Biochemist: This site on a Thermodesulfobium transcriptional regulator, a histidine kinase sensor, mixes greasy and aromatic side chains with acids and lysines. How does a binder cover the former while satisfying the charges?

The target sequence is MEITDVIPMSELRKLVEEIYEKFGFTGVVYKPDNFILVRSKEMGNALCPYIKDNSNSLMICSVAQQILGKDAFDSRETVINECDAEMVKFVIPIFVGSEFLGTIGGCGRLADDKDSVETFYISKLTGIDESEIKELAKTIKKISKDEMNEVISFIRNRIKPYIEQFTKTLKEIK

The starting 68-residue minibinder is MRISYYSRYNRERIEDLMDRFLAMIFKALQDAFDDDDYDPDDIRRFFRRALKHLERFEKLLKRFRRSS

Co-folded model of the target and the binder:
Amino acid sequence: MEITDVIPMSELRKLVEEIYEKFGFTGVVYKPDNFILVRSKEMGNALCPYIKDNSNSLMICSVAQQILGKDAFDSRETVINECDAEMVKFVIPIFVGSEFLGTIGGCGRLADDKDSVETFYISKLTGIDESEIKELAKTIKKISKDEMNEVISFIRNRIKPYIEQFTKTLKEIK
Amino acid sequence: MRISYYSRYNRERIEDLMDRFLAMIFKALQDAFDDDDYDPDDIRRFFRRALKHLERFEKLLKRFRRSS
């Protein structure tokens, strides 16, 4: 069973674009192996594209998803934490019964109580000059706890009908 | 159970990613110390954040080894 058996690919694409358009996050759907199934065309800030464009620094994103994805899988709850570039990342696990189908999440914004990312740290991990990292980091928008709750509720409300309908269909065909 | 198979795959990925992340951290620290214009406070903050992330890796690996 794959997530696309439960939620149409077209709806997943629409959802990740809305995560970006409505809430300013990079929206992503991950498979159970933590490979990307679909991502929003735009990213939440101008720094993340540079992190993802280098195979060494892309590891930052992969590491964060492995950690937070496992936490979400184990708890069966939404996880909110930071990526290793110290931006907010949230991960919503998707289950039908006991079967884990993957995760839906967002990243690329700064916690409201955080002054900035550590530009020296990111500069050394990316090999990009720190003055350039500082300029790119200015594009990272802050997010409040209330807006975090709103985006998580938005996503959960969007996927809930599909999970419920698929679960009902499974009971009928046994 | 399909959950257990995916957990094993991700565990192997995490172990590989941890080794590569550690190597990247050591290289970045070496490059910073070789640079004459480094600020000791920047190095201290870098090491603190790298340790924070490595600790998250270690805790995660322990959970995989026990539950997988």

Structural biologist: It lays two helices across the site, and each round tests swaps in the binder against the running best. All structures and outcomes here are computed predictions, with no experimental check.

Biochemist: How do you rate R45V, R49N and R56E together?

Structural biologist: Harmful, the prediction says. These second-helix arginines form salt bridges with target acids: R45 with E118, R49 with E86 and E118, and R56 with D84. The variant has no reliable placement. Removing positive charge and adding an acid probably suits this patch poorly, though no swap is isolated.

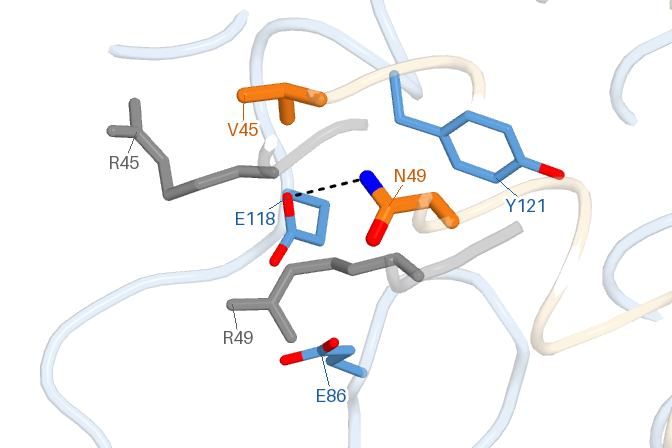
R49N and R45V near target E86, E118 and Y121, with old side chains gray, new ones orange and target residues blue. Here and below, any dashes link polar atoms that lie close in one sampled model; some don't hold up in repeat predictions, and the text doesn't count them.

Biochemist: How would binding shift with R56T alone?

Structural biologist: It is predicted to weaken. Besides its salt bridge, R56 rests against target I67 and hydrogen-bonds to the target's E82 backbone. With threonine, the binder's position becomes uncertain. It is presumably too short to do those jobs, and it lacks the charge.

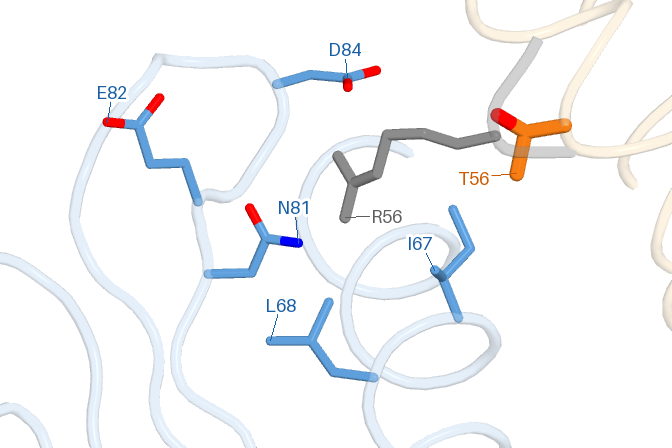
R56T beside target I67, E82 and D84.

Biochemist: Would you expect A32L to destabilise the complex?

Structural biologist: No, it is predicted to stabilise it, and joins the running best. Both side chains meet target K124 from the first helix, but leucine may cover more of the lysine's hydrocarbon stem. Elsewhere, binder M24 gains target M59 and binder D42 no longer sits near the like charge of target E130, although some second-helix packing goes.

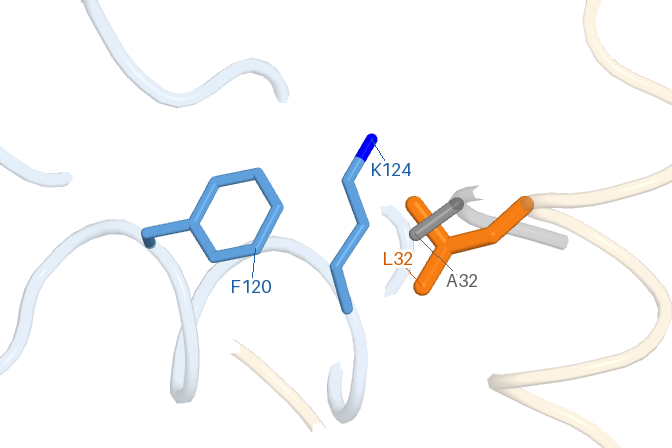
A32L beside target F120 and K124.

Biochemist: Are Y9F, D42N, R45K and F46Y likely to hurt the interaction?

Structural biologist: Yes, severely in the prediction. Binder Y9 lies against target D33, binder D42 and R45 against target F120, and binder F46 against target Y121, K124 and L125. The swaps look conservative, yet no dependable arrangement emerges, so I cannot single out a cause.

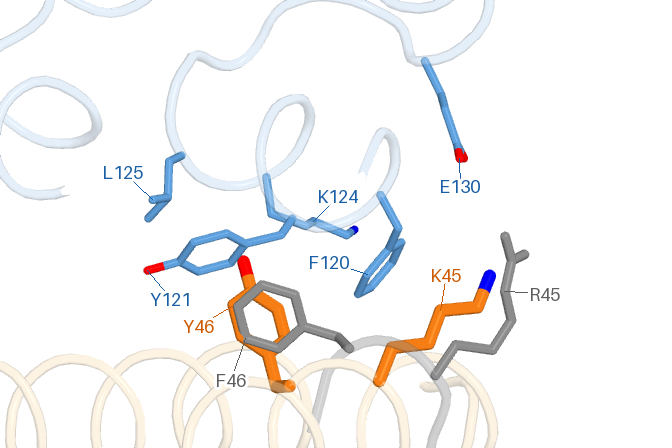
F46Y and R45K near target F120, Y121, K124 and L125.

Biochemist: Is binding impaired by S67Q?

Structural biologist: No, predicted binding is about the same, so it is not kept. Serine has no lasting contact, whereas the longer glutamine hydrogen-bonds to target K70. Binder R13 also gains a bond to the target's D33 backbone, while binder L17 leaves target Q66. An extra hydrogen bond need not bring a net gain.

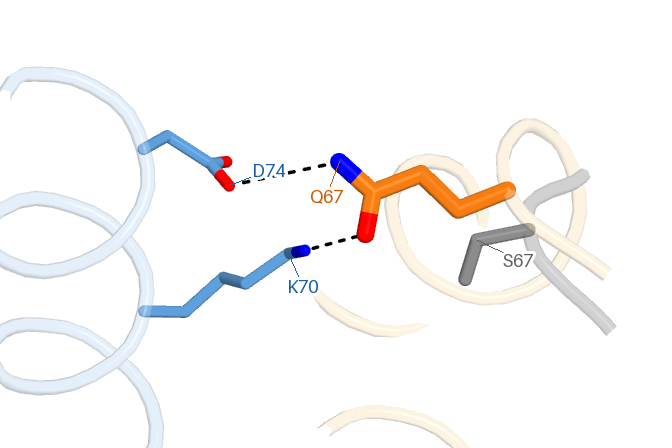
S67Q near target K70 and D74.

Biochemist: Could N10M give a tighter hold?

Structural biologist: No, the modelled hold is looser. From the first helix, N10 hydrogen-bonds to target N34, Q66 and the P32 backbone. Methionine merely rests against target D33. Binder Y6 picks up the backbone bond, but that apparently cannot replace the amide's network.

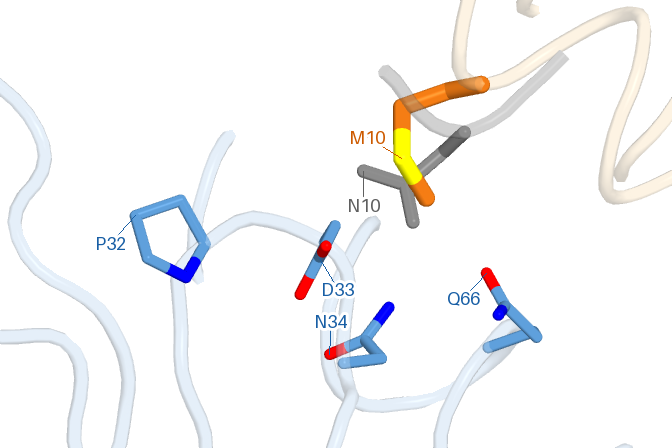
N10M among target P32, D33, N34 and Q66.

Biochemist: What is your rating of Y6W?

Structural biologist: Predicted to be harmful. Tyrosine hydrogen-bonds to target N34 and the K70 backbone while contacting target K70, F73 and F100. Tryptophan keeps that packing and adds target G69, but loses the bonds. Binder I3, N10 and F64 also lose packing, so the larger ring may disturb its surroundings.

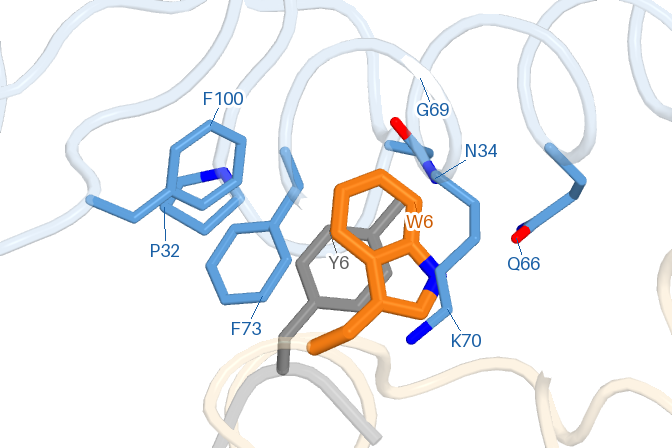
Y6W among target N34, G69, K70, F73 and F100.

Biochemist: What happens to binding with F21Y, L32A and R49F?

Structural biologist: It is expected to weaken greatly, and no convincing complex forms. Binder F21 only grazes the target. L32A undoes the earlier gain at target K124, and phenylalanine cannot reproduce R49's salt bridge to target E86. Both plausibly contribute.

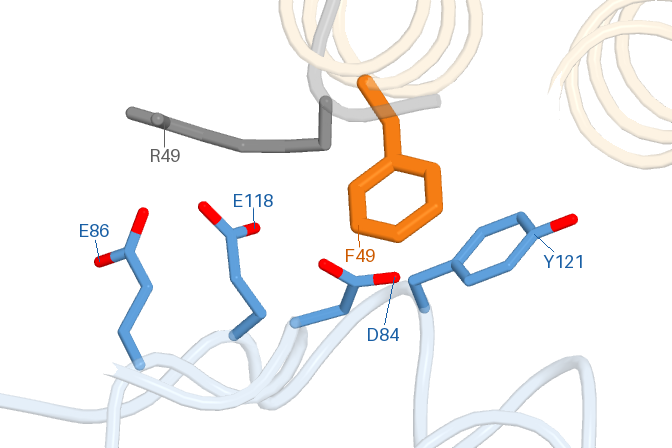
R49F near target D84, E86, E118 and Y121.

Biochemist: Would N10R, I25A, A50S and H53F destabilise the complex?

Structural biologist: Yes, heavily, by prediction, leaving its geometry unresolved. Binder I25 and A50 only brush target Y121. However, N10 has its polar network, and binder H53 hydrogen-bonds to both side chain and backbone of target D84, which phenylalanine cannot do. Disturbing both sites may be costly.

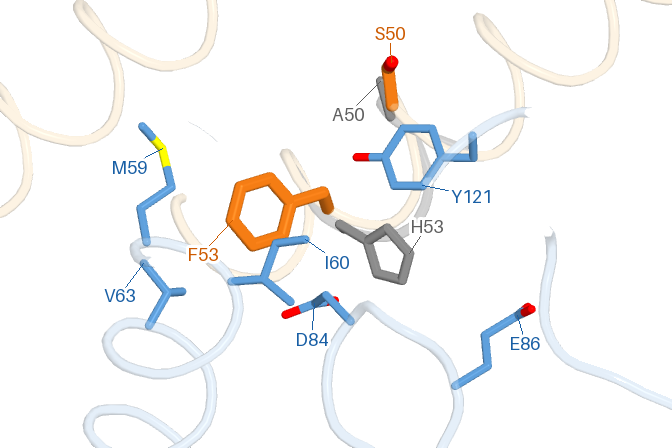
H53F and A50S near target V63, D84 and Y121.

Biochemist: Should R13N, A28P, F57P and F64K hurt the interaction?

Structural biologist: Yes, the predicted harm is large, with no trustworthy fit. The original residues touch target F35, K124, V63 and K70, respectively. A proline in each helix could disrupt the fold, and the new lysine might repel target K70, but these effects cannot be separated.

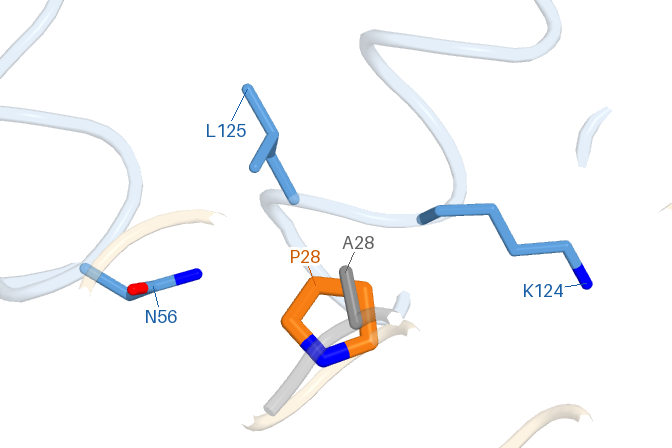
A28P near target N56, K124 and L125.

Biochemist: Does H53Q impair binding?

Structural biologist: Yes, in the prediction. Glutamine keeps a hydrogen bond and packing with target D84, but loses histidine's backbone bond there and its contact with target Y121. Binder R49 also loses packing with target E118. Gains elsewhere apparently do not compensate.

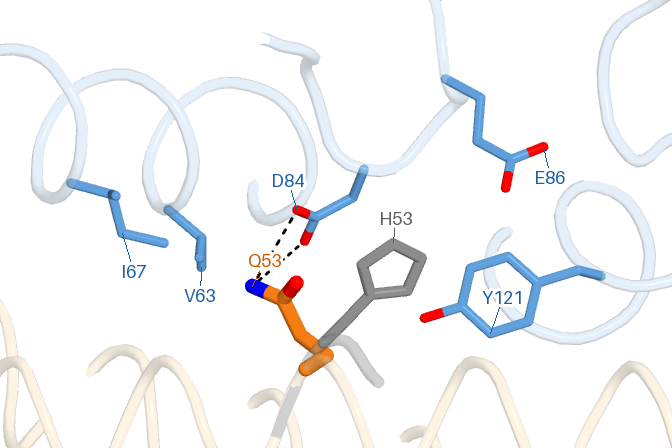
H53Q near target D84, E86 and Y121.

Biochemist: Could H53Q, L60V, F64Y and S67Q together tighten the hold?

Structural biologist: Yes, the predicted hold is tighter, and all four enter the running best. Q53 now just leans on target D84, while binder R49 gains a salt bridge and backbone hydrogen bond to that residue. V60 keeps target I67 and K70 but gives up Q66. Y64 stays against target K70, and binder Q67 hydrogen-bonds to target K70 and D74. Binder Y6 moves off target F73 and F100.

H53Q hurts alone and S67Q is neutral alone, so context matters. R49 may be compensating for the histidine, but no single swap earns the credit.

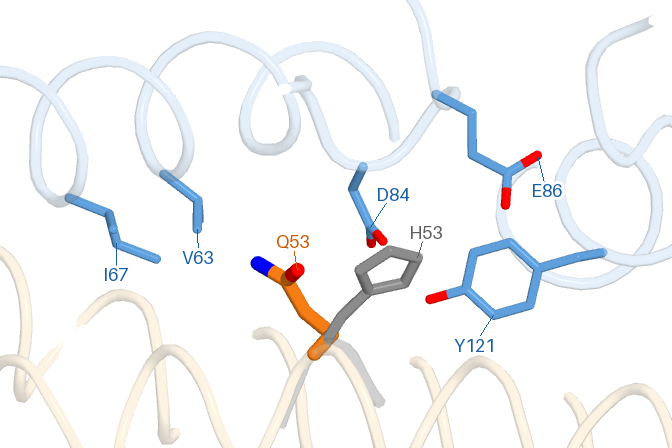
H53Q, as part of the combined swaps, near target D84, E86 and Y121.

Biochemist: How do F46Y, R49H, Y64M and Q67N rate?

Structural biologist: Very harmful, as modelled. Y46 adds contact with target F120, and M64 still meets target K70. But H49, despite keeping the backbone bond, loses the salt bridges to target D84 and E86, and the shorter N67 scarcely reaches target K70 and D74. Those polar losses are the likeliest explanation.

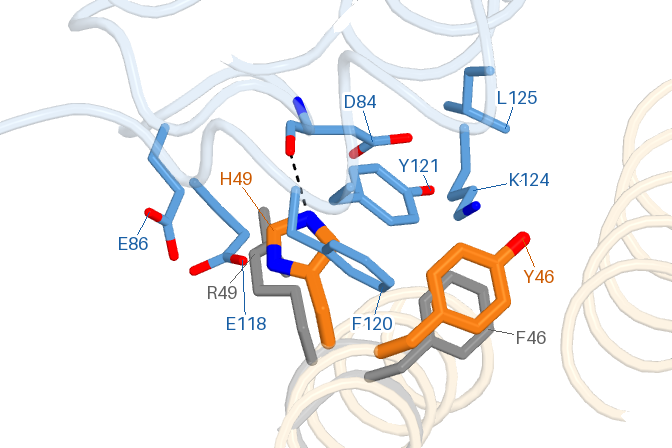
R49H and F46Y near target D84, E86, F120 and Y121.

Biochemist: How would binding respond to R11Y, I14V and E58D?

Structural biologist: No real shift is predicted, and the running best stands. Binder positions 11 and 58 have no persistent target contact before or after. At 14, valine touches target Q66 as isoleucine does, so a smaller hydrophobe seems adequate.

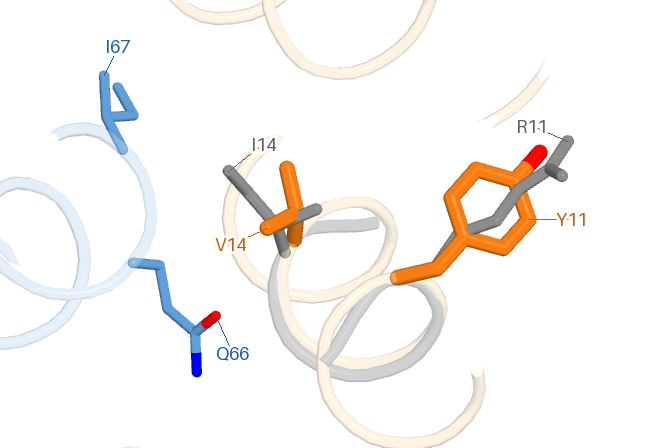
I14V and R11Y with target Q66 and I67.

Biochemist: Do you expect I14N, R49N, Q53R and R56V to destabilise the complex?

Structural biologist: Yes, the computed loss is large. N14 nearly loses target Q66. N49 gives up target D84 and E86, retaining only Y121, and V56 cannot bond to the target's E82 backbone. R53 does form a salt bridge with target D84, but an arginine there apparently cannot offset the other changes.

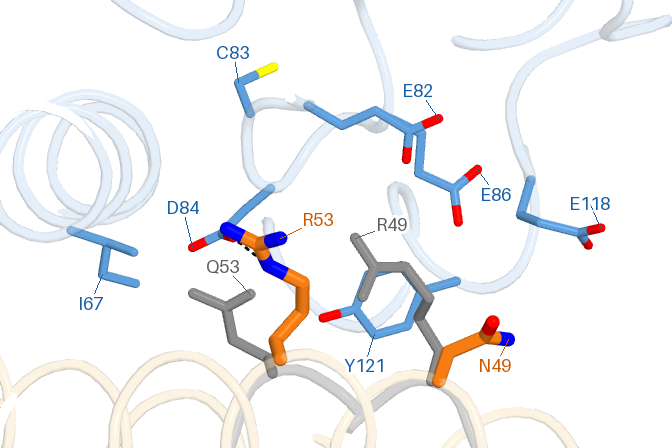
R49N and Q53R near target D84, E86 and Y121.

Biochemist: Would Y6E, D42T and Y64E hurt?

Structural biologist: Yes, predicted binding weakens, and the binder shifts position. Position 6 leaves target P32, its glutamate forming salt bridges with target R39 and K52. T42 keeps target F120, but E64 loses target K70 despite their opposite charges. Binder Y9 and N10 lose packing with target D33, and N10 its P32 backbone bond. The aromatic rings may help keep this end seated.

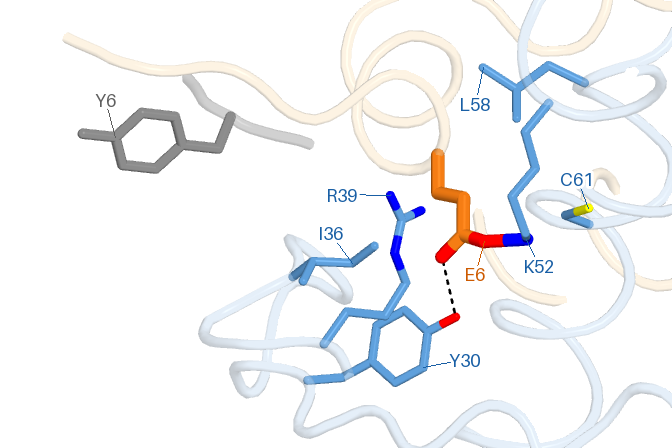
Y6E near target I36, R39, K52 and L58, with the old binder laid onto the new pose.

Biochemist: Could Y6W, M24L and A28I give a firmer hold?

Structural biologist: Yes, a firmer hold is predicted, and all three are kept. Tyrosine here touches only target P32, while tryptophan also reaches D33, F73 and F100. L24 preserves methionine's contacts with target N56, M59 and L125, and I28 adds target L125 to alanine's K124 contact. Broader nonpolar coverage may explain the gain, though no swap is isolated. Unlike in the earlier Y6W round, the tyrosine has no hydrogen bonds to lose.

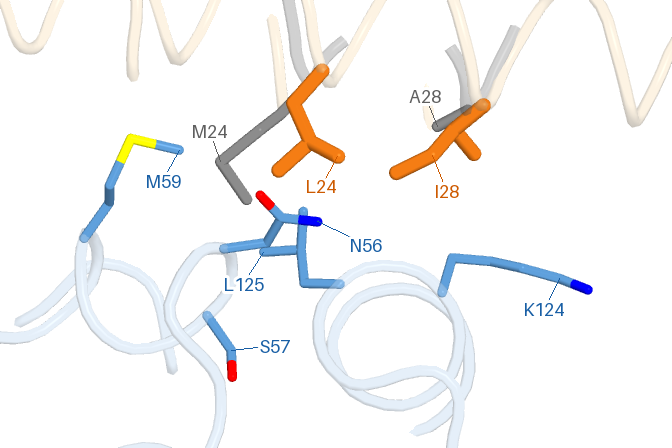
M24L and A28I near target N56, M59, K124 and L125.

Biochemist: Which design is best overall?

Structural biologist: The one carrying Y6W, M24L, A28I, A32L, H53Q, L60V, F64Y and S67Q. It is predicted to bind far better than the start, with a confidently modelled interface.

Its sequence is MRISYWSRYNRERIEDLMDRFLALIFKILQDLFDDDDYDPDDIRRFFRRALKQLERFEKVLKRYRRQS

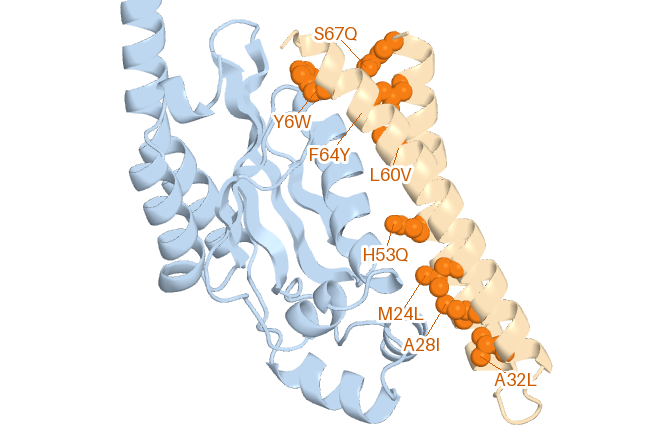
The final complex, with the target pale blue, the binder pale orange and side chains that differ from the start as orange spheres.

Biochemist: So what does this target want from a binder?

Structural biologist: The predictions favor arginines at binder 49 and 56, serving target D84, E86 and the E82 backbone, and asparagine at 10 for target Q66 and the P32 backbone. Of these, 10 and 56 are supported by single swaps. Binder R45 and R63 add salt bridges to further target acids.

They also favor hydrophobes at binder 24, 28, 32 and 46 over target M59, F120, Y121, K124 and L125, with leucine at 32 the clearest gain. Aromatics suit binder 6, by target P32 and F73, and 64, by target K70. Tryptophan at 6 and glutamines at 53 and 67 feature in gains only alongside other swaps.

They disfavor shortening or neutralising the arginines at 49 and 56, losing the amide at 10, replacing those aromatics with acids, and putting prolines in the helices.